A tryptophan on one of the target's strands lies among arginines and lysines, where it can meet a binder's helices. The target is a DUF3127 domain-containing protein from Bacteroidota, possibly a single domain of it, and the binder is a 63-residue, three-helix minibinder. Every structure and effect described here comes from computer prediction, with nothing measured.

Target sequence: MFEITGVLKLKKDEQKVSDTFKKREFVLTDNSSNYPQHILFQLTNDRCSRLDEFNPGDGMKVSFFIRGREWQSKEGQIRYFTSLDAWKVERAGEKTSGSDNSSSKAETQTADSLPADEHDDLPF

Starting design: SNEAYKKAIKIAEEIFSSGGVTREQLEKFVDRVSKLLKENGFSSEETASIIFSLIDYILEKAD

A model of the two together, with the target as the first chain:
């Protein structure tokens, strides 16, 4: 069982096979070292909607499994597949009640994230 | 390697042998491989992860 805390960088669109069989990928940026890591996670099935309340720039804690598989092609080549399968996502770095006070304190947080363009010492 | 996983790959070959990938083929693939993996002791979460890895590979090869 693994956990990581970081900043939500990107939410991808849902890949849906059916209403009950779908996945949603997202990218978390881990800034714990001098070299930011942009890490791809996925949520599957009924867990996909758990990402709806998060936006790029939000602090998140992600609980996940590391899943790996070996696959041999018809040509005999062996491929390895690794996925980071999130089973829990939580707010991190701020109180959730502060985030729920949307008219005053949440707007200040949005203003602090106002133009990454102008503050370009941050990772892309 | 796990015999259930080898059978899942064979099911993919059967369903997707004609080129192109349709939604009906994807739904059939999900249904058949889900049953196989669950019978072999995989959890629902493991099953979804395995099947989406196979789907992504299939979609890459179709290009």

In the starting model, binder helix 1 rests on the target's Trp71 and Lys74, and helix 2 meets its Val17 and Phe21. Helix 3 runs across the site, from the target's Arg47 past Phe21 and Arg69 to Arg79. Mutations always refer to the binder, and each variant is built on and compared with the best design so far.

## Variant 1

V30Y, S49R and L54A together are predicted to be highly unfavorable for binding. No reliable pose emerges, so the reasons are inferred from the old contacts. Binder Ser49 hydrogen-bonds to target Arg69, Ser83 and Asp85, where an arginine may bring too much bulk and positive charge. Tyrosine may crowd target Val17 and Phe21, while alanine offers Trp71 less surface than leucine.

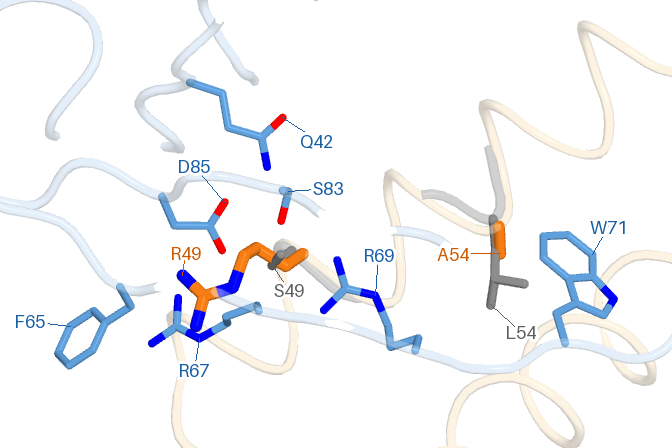
S49R and L54A near target Arg69, Trp71, Ser83 and Asp85, overlaid on the earlier pose, with old side chains gray, new ones orange and target residues blue. Dashes in these pictures mark polar contacts in a single prediction; only those that persist from model to model count as bonds in the text.

## Variant 2

With L26M and D56W in place, the target is predicted to be engaged far worse, and the binder cannot be placed with confidence. Binder Leu26 only grazes target Val17, but Asp56 hydrogen-bonds to target Gln15 and forms a salt bridge with Lys23. A bulky, uncharged tryptophan cannot supply that bridge, a plausible cause of the drop.

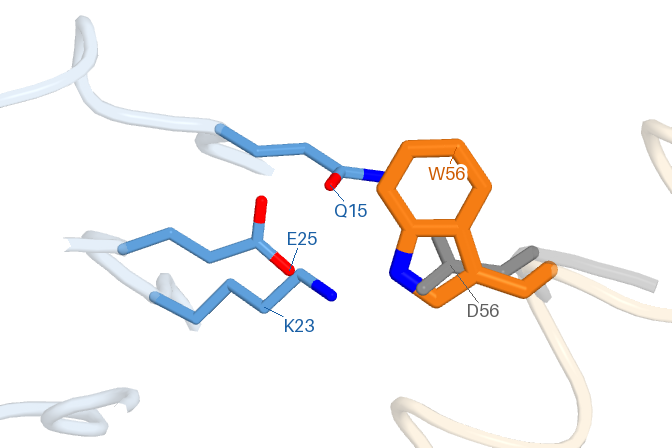
D56W near target Gln15, Lys23 and Glu25, overlaid on the earlier pose.

## Variant 3

I51L with K61L counts as about neutral for predicted binding. Leucine lies against target Phe21 as isoleucine does, preserving a hydrophobic contact, and binder position 61 has no lasting partner either way. Gains and losses elsewhere appear to cancel, and the starting design is kept.

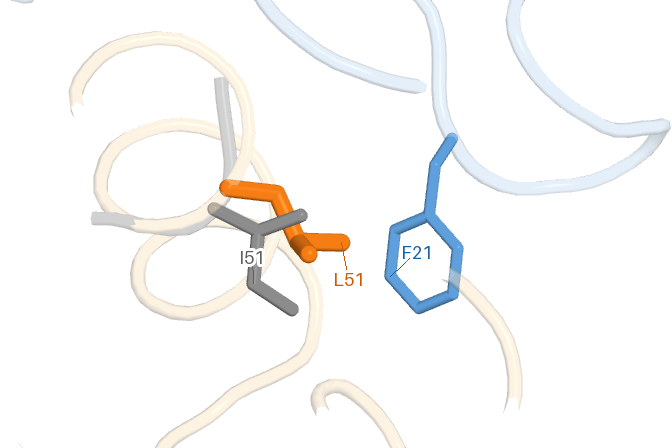
I51L beside target Phe21.

## Variant 4

If the binder undergoes V30A, K38M and S53D, its complex is predicted to form more readily. Binder Asp53 replaces serine's hydrogen bond to target Arg69 with a salt bridge, which suits this positively charged patch, though serine's contact with Phe81 goes. Binder Ala30 keeps target Val17 but leaves Phe21, which Met38 just brushes.

Elsewhere, binder Tyr5 trades its contact with target Trp71 for a hydrogen bond to the Glu70 backbone, and binder Ala12 reaches Trp71. The new salt bridge is a likely contributor but is not tested alone. All three mutations are carried forward.

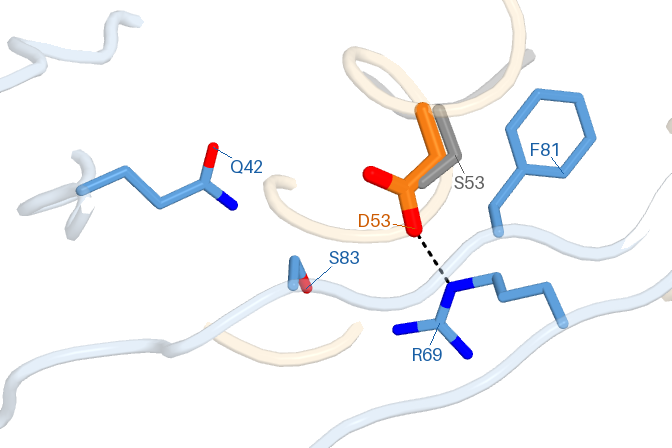
S53D among target Gln42, Arg69, Phe81 and Ser83.

## Variant 5

S44E with Y57R is strongly unfavorable for predicted binding. Binder Tyr57 lies against target Trp71, Arg79 and Phe81. Arginine keeps both aromatic neighbors but loses Arg79, perhaps through charge repulsion. Binder position 44 also loses its backbone hydrogen bond to target Asn45.

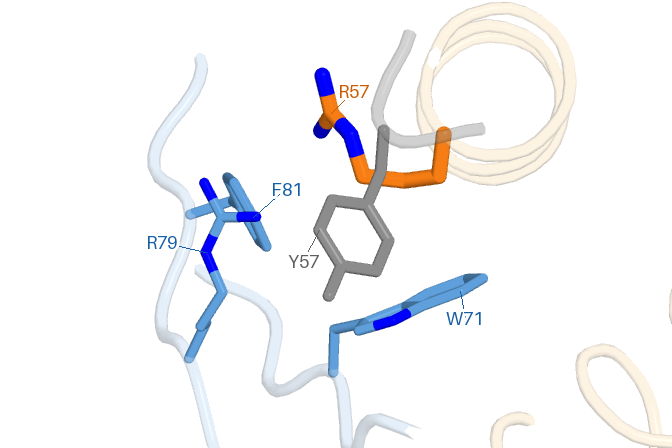
Y57R beside target Trp71, Arg79 and Phe81.

## Variant 6

With I9L, E46Q and I50M in place, modelled engagement is far worse than for the best design so far. Binder Leu9 still meets target Trp71, but Gln46 gives up glutamate's salt bridge with target Arg67 and touches the terminal Phe124 instead. Met50 hardly reaches target Arg69, which also loses its hydrogen bond from binder Ser49. A looser hold on these arginines may explain the drop.

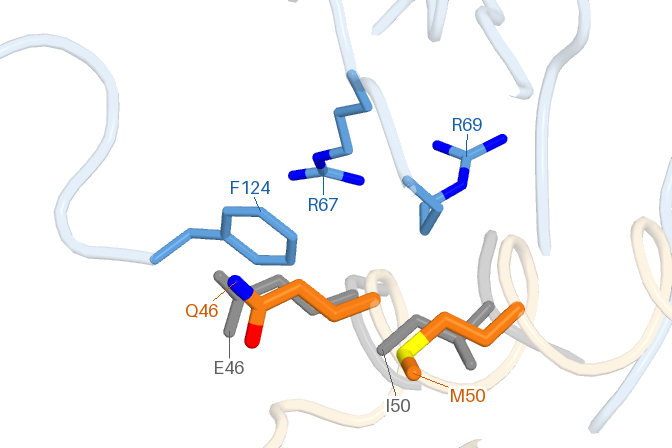
E46Q and I50M with target Arg67, Arg69 and Phe124.

## Variant 7

The combination of E27A, I51N and Y57L is a predicted loser for binding, by a wide margin. Binder Ala27 stays at the fringe, near target Val17. Asn51 still meets target Phe21, but a polar amide is probably a poor partner for that ring. Leu57 retains target Trp71 and Phe81 while losing Arg79.

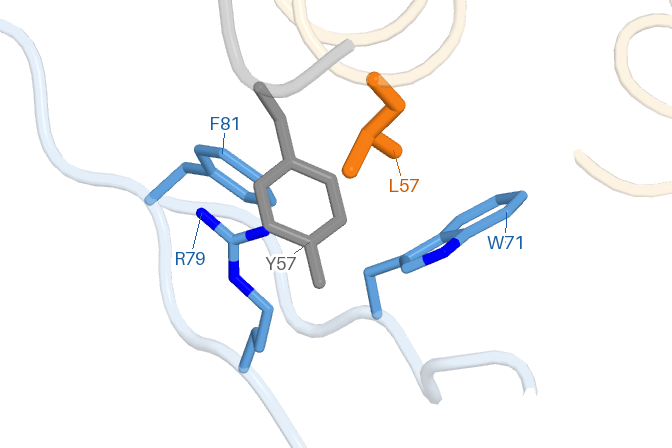
Y57L beside target Trp71, Arg79 and Phe81.

## Variant 8

After S44K, T47I and D56Q, the complex is expected to form less readily. Binder Lys44 keeps the backbone hydrogen bond to target Asn45, and Ile47 keeps the contact with target Phe21. Gln56 loses the salt bridge to target Lys23. As with D56W, removing the acid may cost more than it gains by easing repulsion from target Glu25.

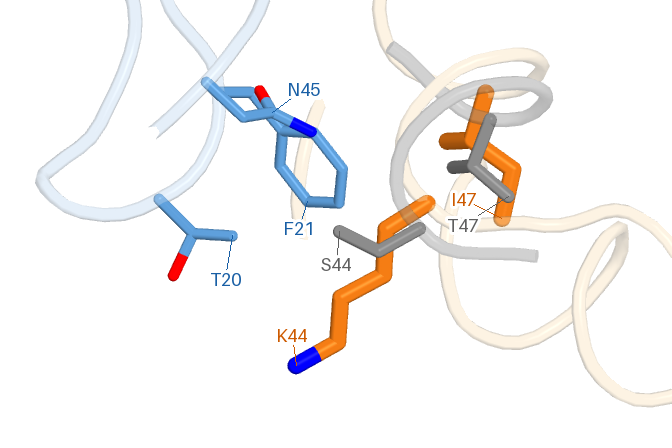
S44K and T47I near target Thr20, Phe21 and Asn45.

## Variant 9

S17E with E45N is predicted to be favorable for binding. Binder Asn45 stays against target Arg47, as glutamate does, and its shorter amide adds a hydrogen bond to target Thr44. Binder Asp53 gains one to target Ser83. Loop position 17 has no stable target contact before or after, so E45N is the likelier cause, though it is not isolated. Both mutations are carried forward.

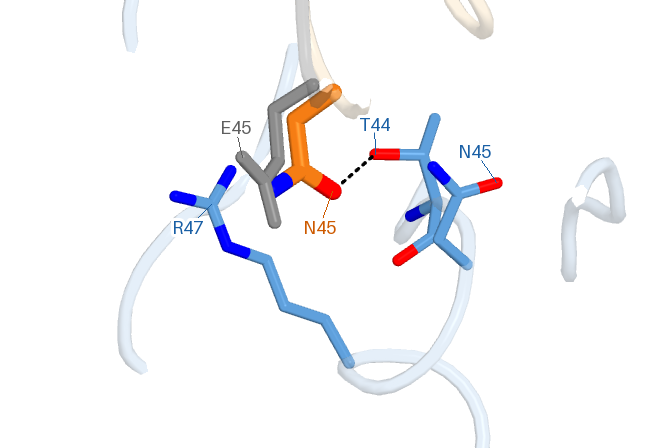
E45N beside target Thr44, Asn45 and Arg47.

## Variant 10

With E13R, R23M and E46Y in place, the target is engaged less well in the prediction. Binder Arg13 gains a hydrogen bond to the target's Gln72 backbone, and Tyr46 settles against target Arg67 and Pro123. However, Met23 cannot keep arginine's hydrogen bond to the target's Lys16 backbone, and binder Asp53 loses its bond to Ser83. The losses seem to outweigh the gains.

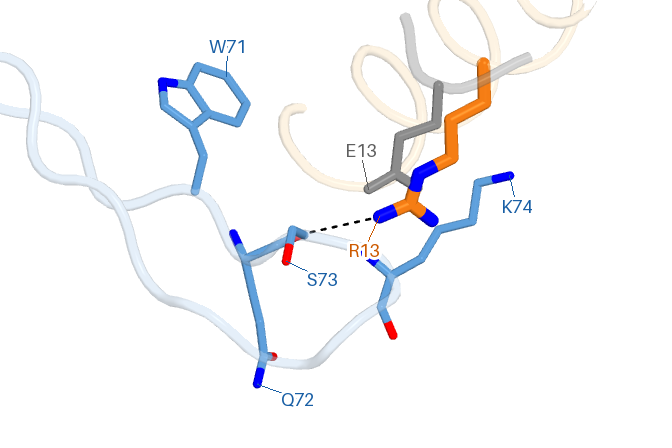
E13R near target Trp71, Gln72, Ser73 and Lys74.

## Variant 11

I9F with E27K and T47A comes out a loser for predicted binding. Binder Phe9 still meets target Trp71, but Ala12 no longer does, and Tyr5 loses its hydrogen bond to target Glu70, suggesting that the larger ring displaces helix 1. Binder Ala47 retains little of threonine's contact with target Phe21, and position 27 remains peripheral.

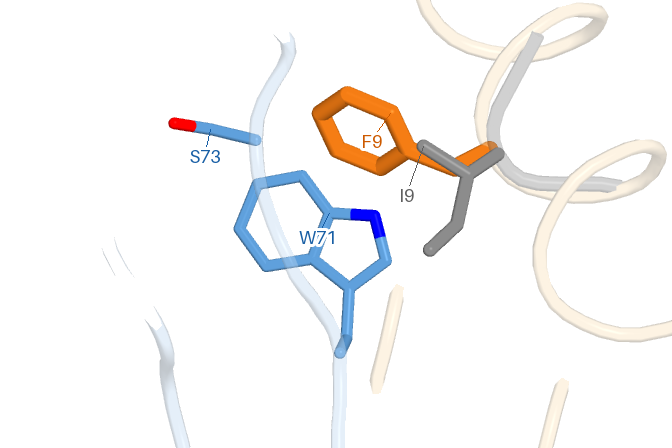
I9F near target Trp71 and Ser73, with the old binder overlaid on the new pose.

## Variant 12

If the binder undergoes just I9F and T47A, its complex is predicted to form less readily than that of the best design so far. The same contacts around target Glu70, Trp71 and Phe21 fade, so the decline does not require E27K. The two remaining mutations are not separated here.

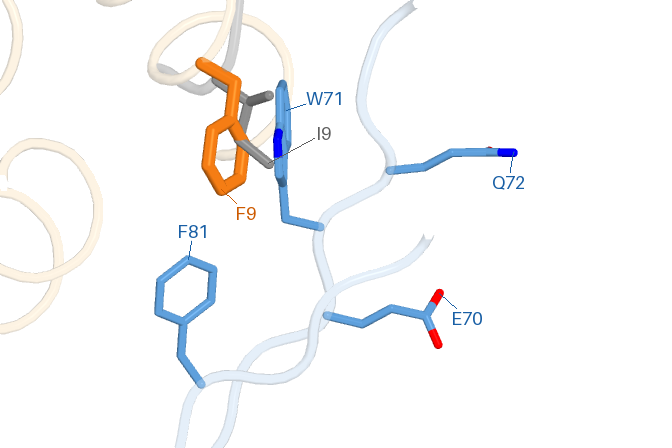
I9F among target Glu70, Trp71, Gln72 and Phe81.

## Variant 13

Y5K, S44A and F52D are together very unfavorable for predicted binding, leaving no dependable pose. Binder Phe52 nestles among target Gln15, Val17, Phe21, Lys22 and Lys23, a space that a small, charged aspartate probably cannot fill. Y5K also removes the ring that meets target Arg69. Binder Ser44 bonds through its backbone, which alanine retains.

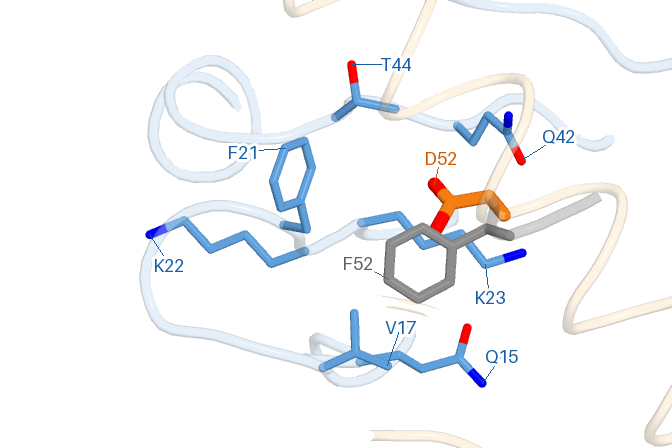
F52D near target Gln15, Val17, Phe21, Lys22 and Lys23, overlaid on the earlier pose.

## Variant 14

With E46K and E60H in place, the target is expected to be engaged worse. Binder Lys46 forms a salt bridge with target Asp120 but brings a like charge close to Arg67. His60 loses glutamate's salt bridge with target Arg79. Both changes remove an acid near a target arginine, and either could be responsible.

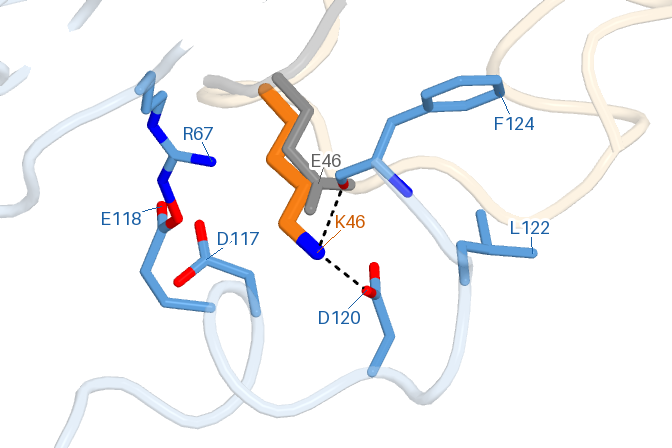
E46K near target Arg67 and Asp120, with the old binder overlaid on the new pose.

## Variant 15

E13A with E27S and F52H is a heavy loser for predicted binding, and the model finds no trustworthy placement. Histidine keeps a ring at binder position 52, but a smaller, more polar one that may fit poorly against target Val17 and Phe21. E13A shortens the side chain that meets target Lys74, while E27S alters only a marginal contact.

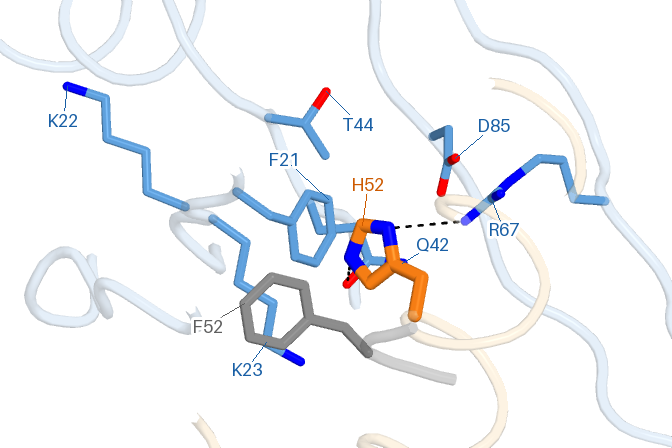
F52H near target Phe21, Lys22 and Lys23.

## Variant 16

After E13M, L26K and Y57K, the modelled complex forms less readily. Binder Met13 adds a contact with target Trp71, and Lys26 rests on target Val17, while binder Arg23 loses its hydrogen bond to the Lys16 backbone. Lys57 keeps all of tyrosine's neighbors but puts positive charge beside target Arg79. Taken with Y57R and Y57L, this suggests that tyrosine's broad, uncharged ring suits the spot.

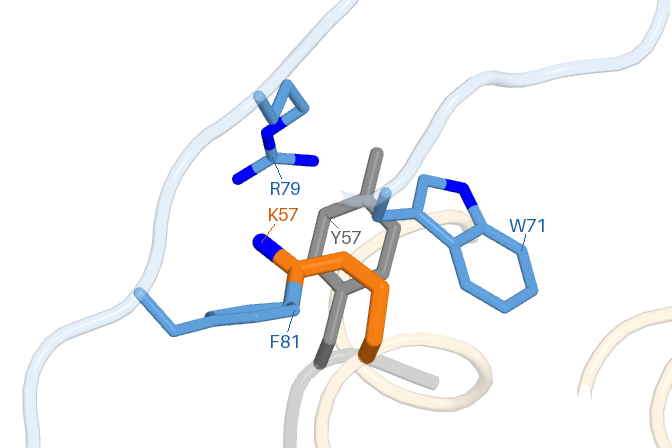
Y57K beside target Trp71, Arg79 and Phe81.

## Variant 17

I9F with E14D is predicted to be unfavorable for binding. Binder Phe9 leaves target Trp71 and only skims Gln72 and Ser73, and the contacts of binder Tyr5 with Glu70 and Ala12 with Trp71 are lost again. Position 14 has no regular target partner. All three variants containing I9F decline, which points to phenylalanine as a poor fit.

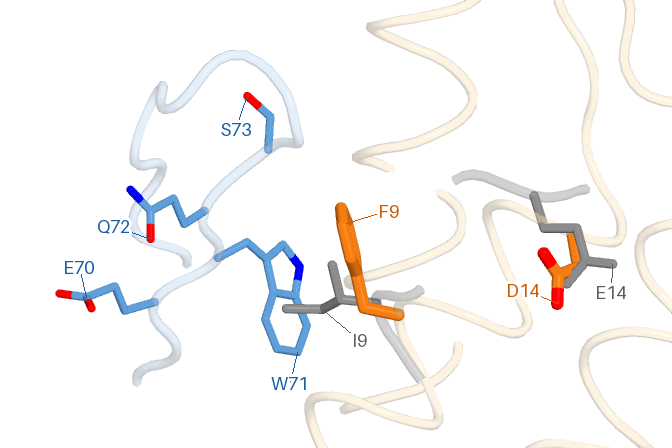
I9F and E14D near target Glu70, Trp71, Gln72 and Ser73.

## The best design

Variant 9 is the best overall, carrying S17E, V30A, K38M, E45N and S53D. Its predicted binding is far better than the starting design's, and its interface is modelled with confidence.

Final design: SNEAYKKAIKIAEEIFESGGVTREQLEKFADRVSKLLMENGFSSNETASIIFDLIDYILEKAD

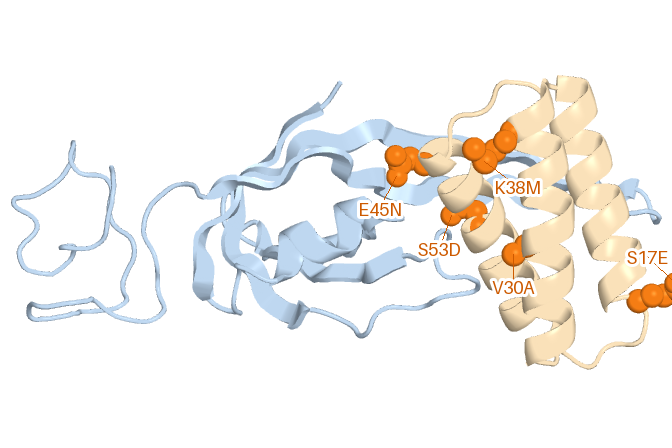
The whole final complex, with the target pale blue, the binder pale orange and side chains that differ from the start as orange spheres.

## What the target wants

The predictions favor hydrophobic cover for the target's two aromatic landmarks. Target Phe21 is met by binder Phe52, Thr47, Ala48 and Ile51, with leucine apparently tolerated at 51. Target Trp71 is met by binder Ile9, Ala12, Leu54, Tyr57 and Ile58.

They also favor acids along helix 3, pairing binder Asp53 with target Arg69, Asp56 with Lys23 and Glu60 with Arg79. Small polar side chains complete the fit, with binder Ser49 hydrogen-bonding to target Arg69 and Asp85, and binder Asn45 to target Thr44.

Since mutations are tested in groups, the cautions are inferences. The predictions disfavor replacing binder Phe52 or Tyr57, putting phenylalanine at position 9, removing the acids at 56 and 60, and placing positive charge beside the target's arginines.